Designing a minibinder against P53 and DNA damage-regulated protein 1

A lone tryptophan sits in the binding site of P53 and DNA damage-regulated protein 1, on one of two short, largely hydrophobic strands. Nearby helices add a mixture of charged and nonpolar side chains.

Target sequence: MAVNTKVYEIILENERVADQILQNKQLIVEYDMKRQGNREALRELRKSEEKNVWMTVGSILIEMERDKAIDALLEEQKNIDKEIDNLRDEQLLMIKKHKDLEMDIMPSGFGLKPLNKTEMSALKNNLNL

Starting binder, 84 residues long: MSKILEELLKEILESLKEELKKGKVDIKPTDDKNEYEVKLSDGVVRVIDKDLSPGSTPKEYVIELIEAIEQILKNPDIVQVRVR

Computed backbone of the complex, before any changes:
Amino acid sequence: MAVNTKVYEIILENERVADQILQNKQLIVEYDMKRQGNREALRELRKSEEKNVWMTVGSILIEMERDKAIDALLEEQKNIDKEIDNLRDEQLLMIKKHKDLEMDIMPSGFGLKPLNKTEMSALKNNLNL
Amino acid sequence: MSKILEELLKEILESLKEELKKGKVDIKPTDDKNEYEVKLSDGVVRVIDKDLSPGSTPKEYVIELIEAIEQILKNPDIVQVRVR
């Protein structure tokens, strides 16, 4: 039972990392949707000949000069691009950590002899189910 | 959030706080029952799309607006921005 406790802790950590990977994927999708919405807003602003526009910011409405609203959205697009790049880099690190933890579960976690590549692949597939 | 928008929100926030201290707050409803117009002494016009608490006075409404802007500035990365 003490050996199984260590394996159990590794399984829990692997699940935690998998949840973080999923959360990062969802956040990247949300930033991409925001980026697309900003592209549509920029298109609308560029068509407008009005000096001022109304911008919804969260729960409030603000009147801004059209040119300032365009500049704000362009800056936001740069910030979103940077955040997506940071999240993608973080995702790669978490995927590597997830794979390393999966190897710790399989070959030595049960006190068994090392498995060959075929046996190890079969075990990994069953654990992923 | 862009620095341009963040600075604008900070300017609005400070103007609202100054108007509240002076004790004269000018709020007018628009044709949309969920929108109100707040006039600031610098001549800037703002329209607010917010559900008011039942029985809110103009002063209480400005306090709620101040709190909303402060919350936006606290978590600016999650704020959605759209052209109306």

The starting binder lays its first helix against target residues Val57, Ile62, Met64 and Ala72, while its second helix covers Ile60. Its fourth strand and the adjoining loops form backbone hydrogen bonds with target Trp54, Thr56 and Gly58. All structures and binding outcomes here are computer predictions, and none has been measured. Each variant is made from the running best, initially the starting design, and its mutations carry forward only if it improves on that design.

Against the target, mutating binder Ala68 to Tyr, Gln80 to Leu and Arg82 to Met makes for an unchanged binder in the prediction. On the second helix, Tyr68 hydrogen-bonds to target Ser59 and rests against Ile60. Met82 keeps the backbone bond to target Thr56, but Leu80 loses the one to Gly58, so gains and losses may cancel.

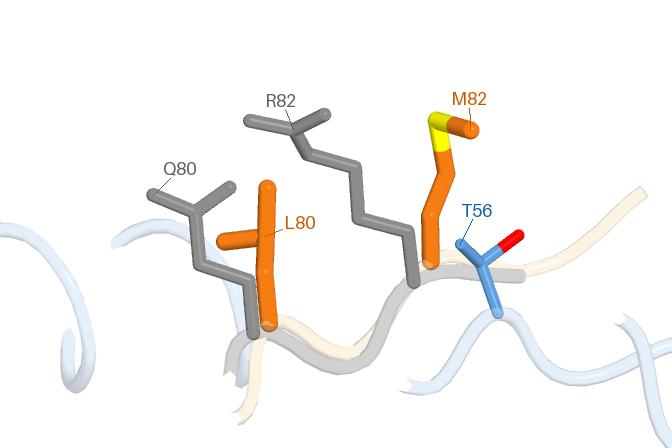
Binder Arg82 to Met and Gln80 to Leu near target Thr56, with old side chains in gray, new ones in orange and target residues in blue. These views use one predicted model apiece and draw its polar contacts as dashes; some don't hold up in repeat predictions, and the text doesn't count them.

According to the structural model, Lys3 to Asn with Leu8 to Met leaves binding unaffected. Both sit on the binder's first helix. Asn3 hydrogen-bonds to target Glu75, as the lysine's backbone does in the starting design, and flexible Met8 reaches target Ile62 as well as Met64. The extra contact brings no evident benefit.

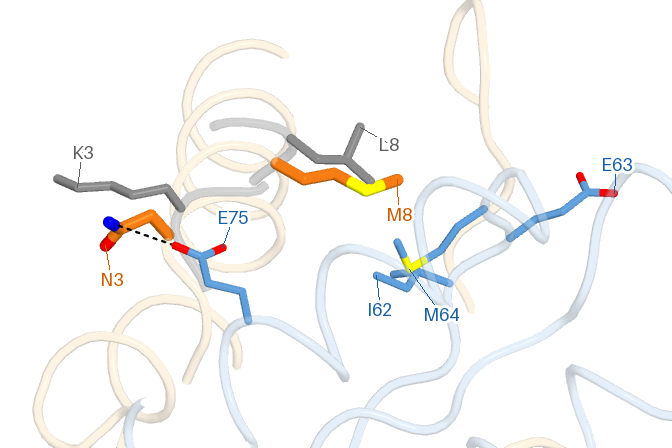
Binder Leu8 to Met and Lys3 to Asn, with target Ile62, Glu63, Met64 and Glu75.

Versus the running best, the variant with Val47 to Met and Gln80 to Asn is predicted to bind equally well. Position 47, on the binder's third strand, gives up target Trp54 and Leu61, but binder Val44 and Arg46 take over those partners, which may compensate. Asn80 retains the backbone bond to target Gly58.

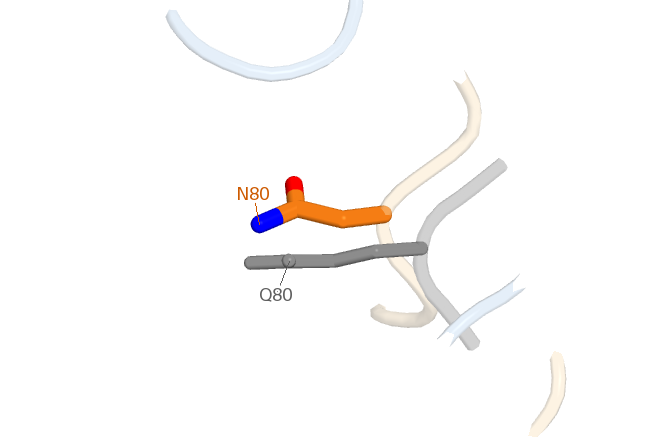
Binder Gln80 to Asn, with no target residue near enough to draw.

For the variant with Met1 to Gln, Leu9 to His and Ile12 to Leu, the predicted affinity declines sharply. The binder can no longer be placed reliably, so there are no new contacts to read. In the running best, its Met1 backbone bonds to target Glu76, while Leu9 and Ile12 meet target Ile62. A polar histidine plausibly suits that greasy surface poorly, though no mutation is isolated.

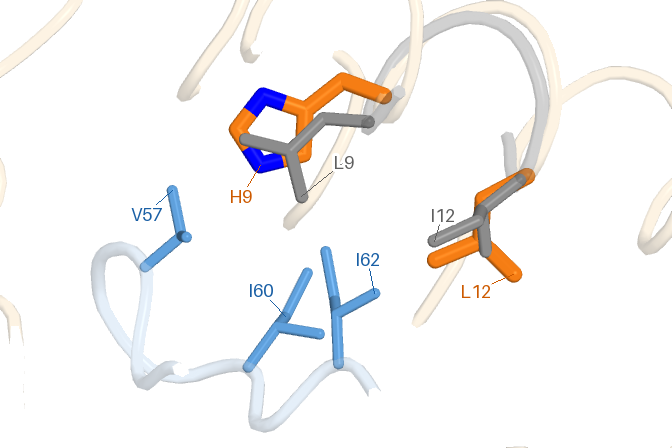
Binder Leu9 to His and Ile12 to Leu, with target Val57, Ile60 and Ile62.

Against the target, Ser2 to Gln, Leu9 to Trp and Ile12 to Leu make for a far worse predicted binder. Again no dependable arrangement emerges. Binder Ser2 ordinarily lies against target Ala72 and Glu75, and the other two positions against Ile62. Tryptophan may be too bulky there, but both this variant and the previous one also carry Leu12.

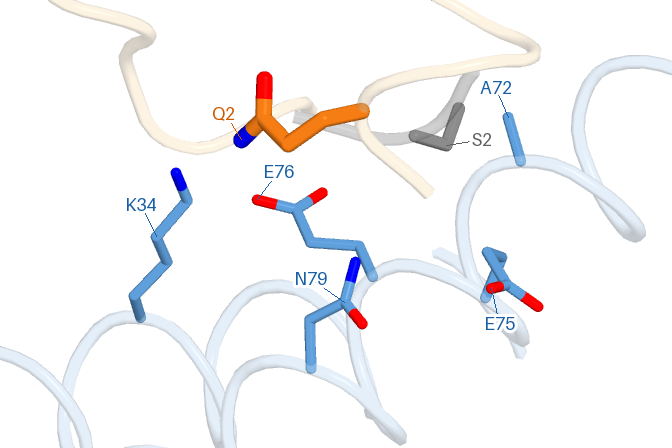
Binder Ser2 to Gln, with target Lys34, Ala72, Glu75, Glu76 and Asn79.

According to the structural model, Ala68 to Thr with Arg84 to Tyr leaves binding about the same. Thr68, like alanine, only grazes target Ser59 and Ile60. At the binder's C-terminus, Tyr84 still lies against target Trp54 and Leu61 but loses the backbone bond to Trp54. New backbone bonds elsewhere may offset this and other nearby losses.

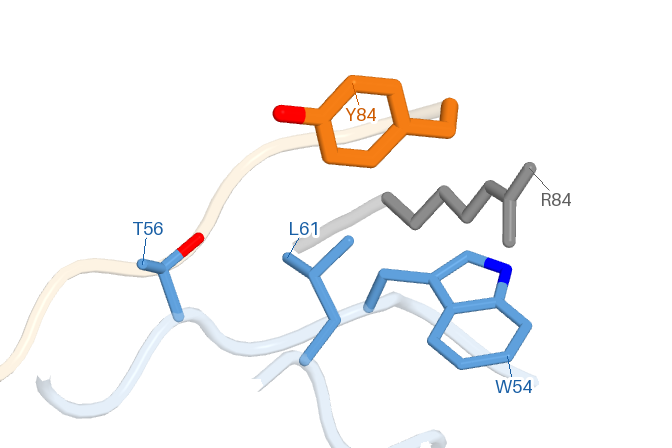
Binder Arg84 to Tyr, with the old binder overlaid on the new pose beside target Trp54, Thr56 and Leu61.

Versus the running best, the combination of Val47 to Leu, Lys50 to Pro and Arg82 to Lys is expected to bind equally well. Binder Val44 and Arg46 again pick up the target partners that position 47 releases. Pro50, in a loop, loses only a marginal contact with target Ser59, and Lys82 preserves the backbone bond to Thr56.

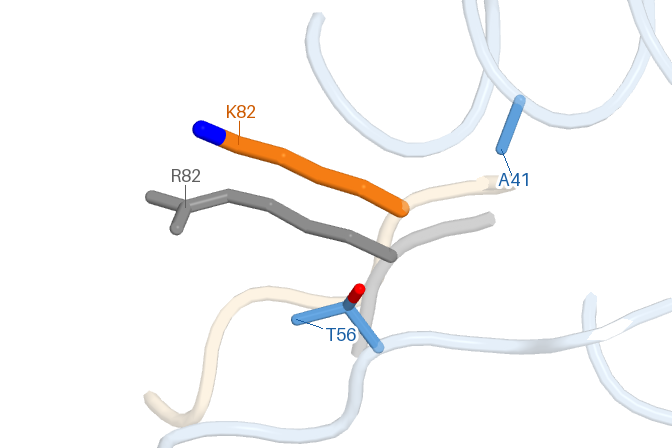
Binder Arg82 to Lys, with target Ala41 and Thr56.

For the variant with Ile78 to Leu and Arg82 to Gly, the predicted affinity improves. In the binder's loop, Ile78 has no lasting partner, whereas Leu78 settles against target Glu30 and Tyr31, and neighboring Asp77 also meets Tyr31. Gly82 keeps the backbone pairing with target Thr56 and adds a further hydrogen bond to it. Leucine's shape may fit the target helix better, and glycine may let the strands approach more closely, but the credit cannot be divided. This becomes the running best.

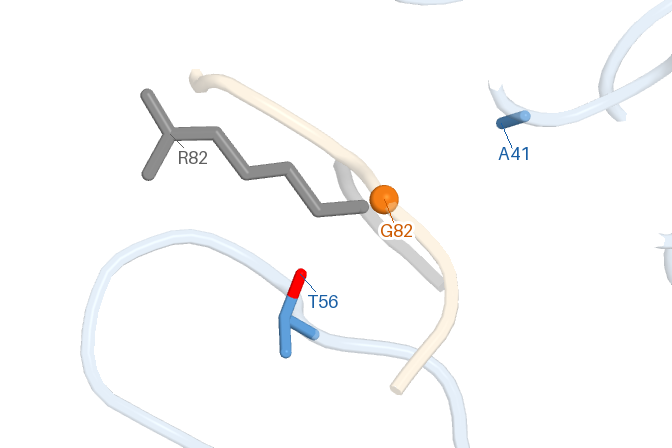
Binder Arg82 to Gly, with target Ala41 and Thr56.

Against the target, Arg46 to Trp with Leu78 to Lys makes for a worse predicted binder. Trp46 turns faint contacts with target Trp54 and Leu61 into firm ones, but Lys78 leaves target Glu30 and Tyr31 and merely brushes Lys34, a like charge. The loss at the loop probably outweighs the gain on the third strand.

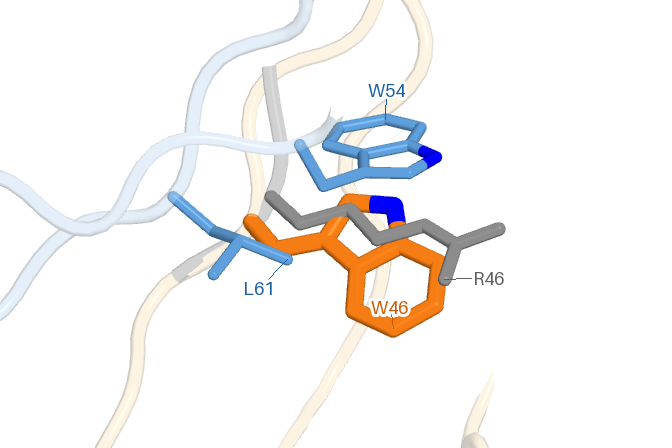
Binder Arg46 to Trp, with target Trp54 and Leu61.

According to the structural model, Leu8 to Tyr, Glu35 to Met and Asp77 to Glu leave binding unaffected. Tyr8 keeps leucine's partners and adds a hydrogen bond to the backbone of target Glu63, while Met35 closes on target Leu61. Glu77, however, loosens aspartate's hold on target Tyr31 and Lys34, perhaps canceling those gains.

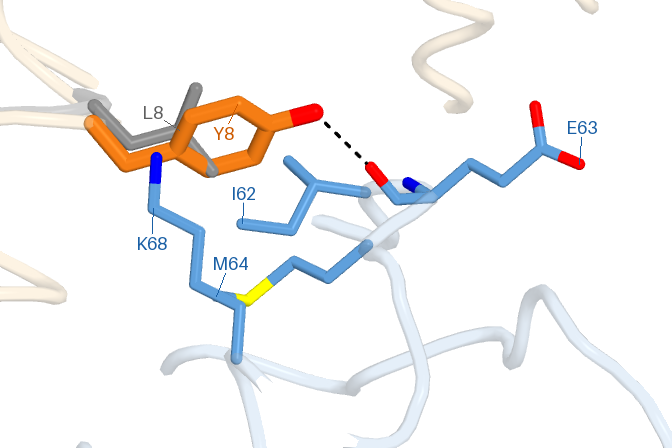
Binder Leu8 to Tyr, with target Ile62, Glu63, Met64 and Lys68.

Versus the running best, Glu35 to Leu with Ala68 to Thr is computed to bind about as well. Both firm up glancing contacts, the binder's loop residue Leu35 with target Leu61 and its helical Thr68 with target Ile60. More packing at these spots appears to count for little.

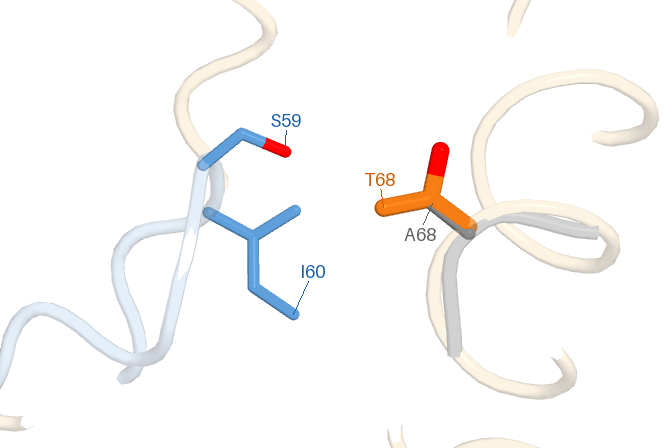
Binder Ala68 to Thr, with target Ser59 and Ile60.

For the variant with Val45 to Phe, Arg46 to Ala and Val83 to Ala, the predicted affinity holds steady. Phe45 loosens valine's contact with target Ile62, and position 46 stays peripheral. On the fourth strand, Ala83 keeps target Ala41 and Leu45 while releasing Glu44 and Met55, suggesting that a small nonpolar side chain suffices.

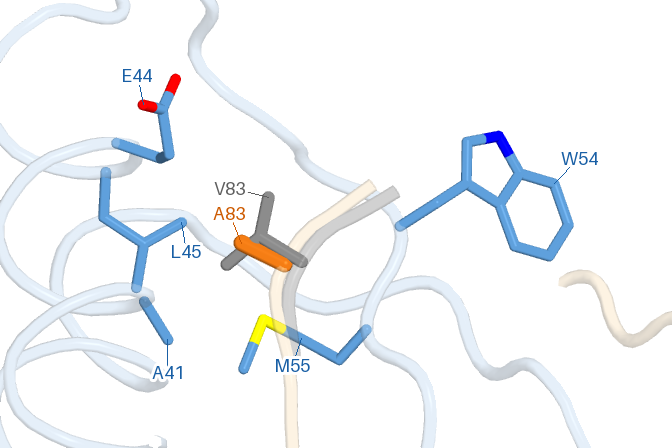
Binder Val83 to Ala, with target Ala41, Glu44, Leu45, Trp54 and Met55.

Against the target, Gly82 to Asn with Arg84 to His makes for a worse binder in the prediction. His84 keeps arginine's contacts, adding packing with target Trp54 and a hydrogen bond to Thr56. Asn82 retains the strand pairing but lacks glycine's additional bond to Thr56, and binder Leu5 leaves target Met64. Restoring a side chain at position 82 is a plausible cause.

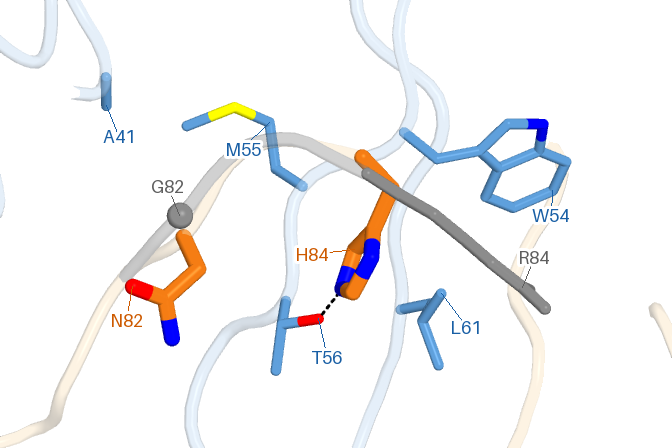
Binder Arg84 to His and Gly82 to Asn, with target Ala41, Trp54, Met55, Thr56 and Leu61.

According to the structural model, Leu78 to Thr, Val83 to Phe and Arg84 to Ser greatly decrease binding. Thr78 loses target Glu30 and Tyr31, and Ser84 loses Leu61. Phe83 reaches target Val53, but its bulk may displace the strand, since binder Gly82 loses its additional bond to Thr56. Damage at several points could explain the size of the drop.

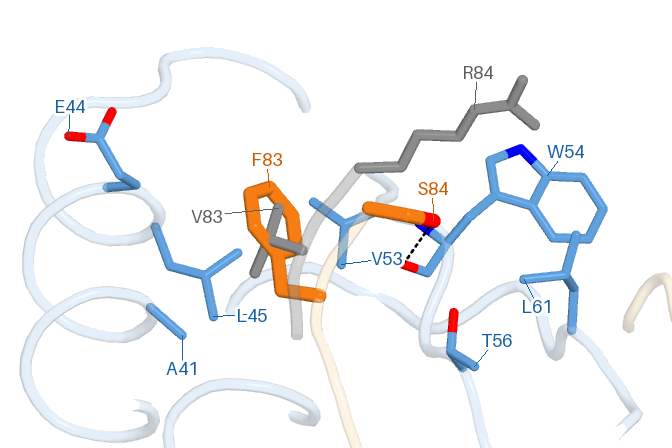
Binder Val83 to Phe and Arg84 to Ser, with target Ala41, Leu45, Val53, Trp54, Thr56 and Leu61.

Versus the running best, the variant with Arg46 to Val, Leu78 to Tyr and Gly82 to Met is predicted to bind worse. Position 46 remains marginal. Tyr78 finds no stable partner in place of target Glu30 and Tyr31, and Met82 keeps only the basic pairing with Thr56. The contacts won by the earlier improvement are gone, which likely explains the decline.

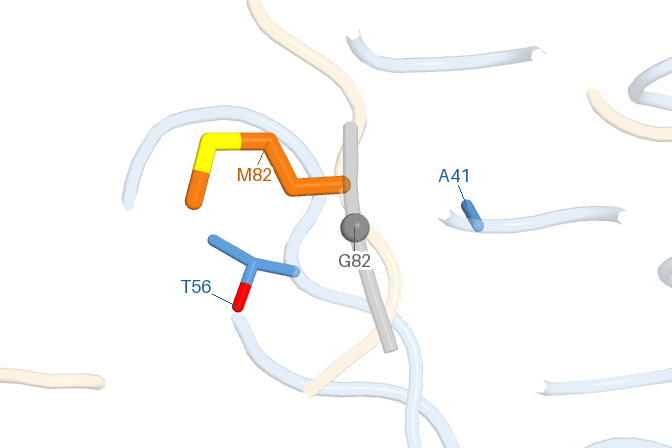
Binder Gly82 to Met, with target Ala41 and Thr56.

For the variant with Ile12 to Leu and Asp26 to Glu, the computed affinity holds steady. Leu12 slips off target Ile62, and position 26, on the binder's first strand, has no regular contact either way. Because Leu12 is tolerated here, the histidine and tryptophan at position 9 become likelier causes of the two early collapses, although those variants have a different parent and also alter the N-terminus.

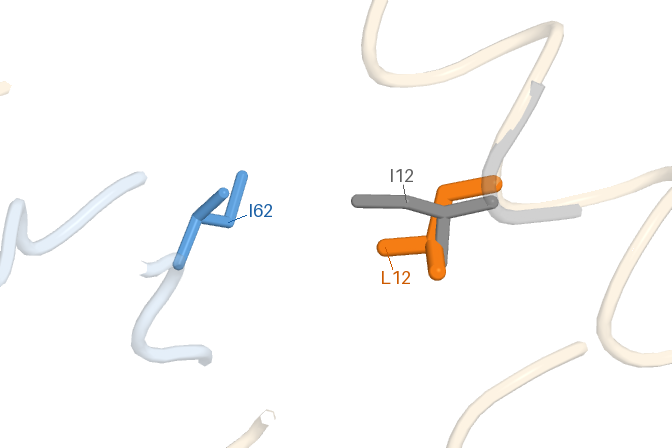
Binder Ile12 to Leu, with target Ile62.

Against the target, Leu9 to Phe, Arg46 to Leu and Val83 to Gln make for a worse predicted binder. Phe9 presses more firmly on target Val57, Ile60 and Ile62, and Leu46 gains Ile62. Yet binder Leu5, Leu8 and Ile12 all lose contacts, as though the ring props the helix away. Gln83 also puts a polar amide among target Ala41, Leu45 and Met55. Either effect could be responsible.

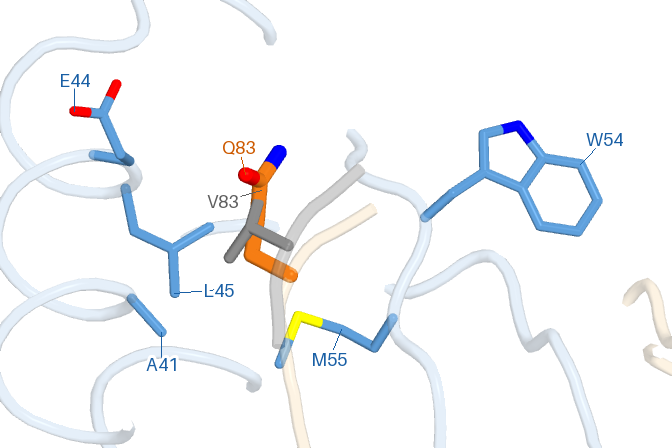
Binder Val83 to Gln, with target Ala41, Glu44, Leu45, Trp54 and Met55.

According to the structural model, Asp49 to Phe, Gln80 to Pro and Val81 to Leu increase binding. Where binder Val81 only skims its surroundings, the longer Leu81 nestles among target Lys34, Val57, Leu73 and Glu76. Pro80 keeps the backbone bond to target Gly58 and may stiffen the loop, while position 49 stays off the interface. Filling the space between the target's strand and helices is the likeliest explanation, though it is not tested alone. All three mutations enter the running best.

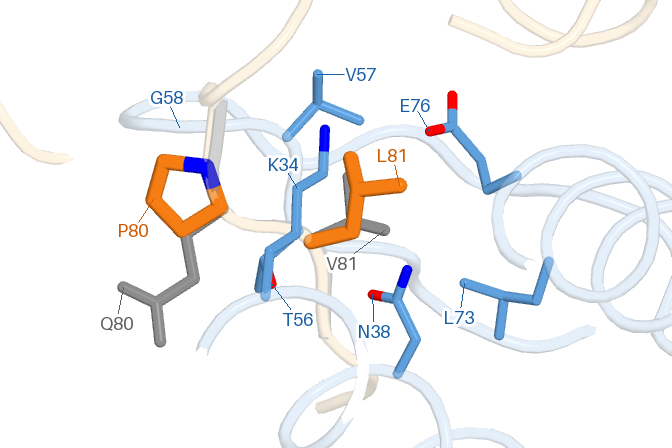
Binder Val81 to Leu and Gln80 to Pro, with target Lys34, Val57, Gly58, Leu73 and Glu76.

Versus the running best, the variant with Leu8 to Val, Glu35 to Gly and Leu78 to Arg is expected to bind worse. Val8 trades target Ile62 for Lys68, and Gly35 loses a faint contact with Leu61. Arg78 forms a salt bridge with target Glu30 but gives up leucine's packing against Glu30 and Tyr31, and binder Leu81 releases Lys34. A charge pair competing with water may be poor compensation for that packing.

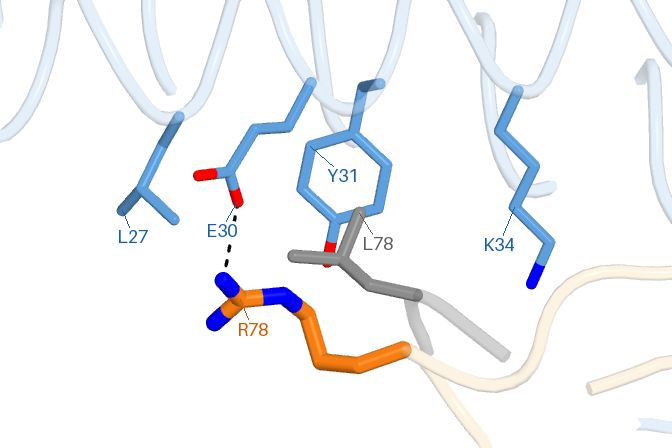
Binder Leu78 to Arg, with target Leu27, Glu30, Tyr31 and Lys34.

The best design overall carries Asp49 to Phe, Ile78 to Leu, Gln80 to Pro, Val81 to Leu and Arg82 to Gly. It is predicted to bind far better than the start, with a confidently modeled interface.

Final binder: MSKILEELLKEILESLKEELKKGKVDIKPTDDKNEYEVKLSDGVVRVIFKDLSPGSTPKEYVIELIEAIEQILKNPDLVPLGVR

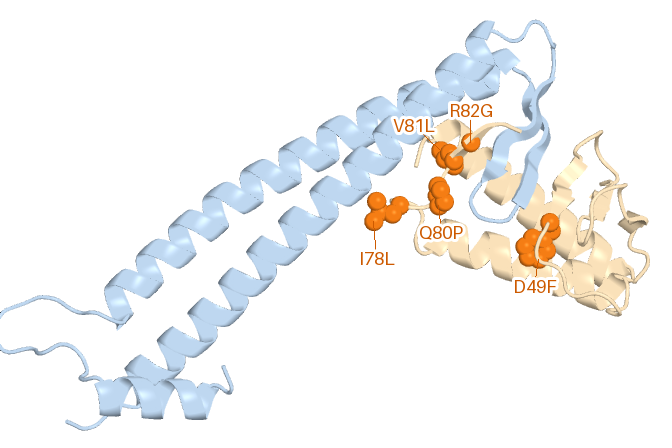
The final complex, with the target in pale blue, the binder in pale orange and side chains that differ from the start as orange spheres.

The predictions favor a binder whose C-terminal segment pairs, backbone to backbone, with target Trp54, Thr56 and Gly58. Along that segment they favor leucine at 78 against target Glu30 and Tyr31, leucine at 81 reaching Val57 and Leu73, and glycine at 82 beside Thr56. Proline fits at binder position 80, and a small nonpolar residue suits 83, facing target Ala41 and Leu45. The binder's helices complete the interface with aliphatic side chains, including Leu5, Leu9, Ile69 and Ile72, over target Val57, Ile60 and Ile62.

Since mutations always come in groups, each preference is an inference. With that caution, the predictions argue against ring-bearing side chains at binder position 9, charged, polar or aromatic replacements for Leu78, restoring a side chain at 82, and bulky or polar residues at 83. Extra contacts from positions 8, 35 and 68 bring no evident gain. What the predictions favor most is a close fit along the target's strand, with leucines reaching its neighboring helices.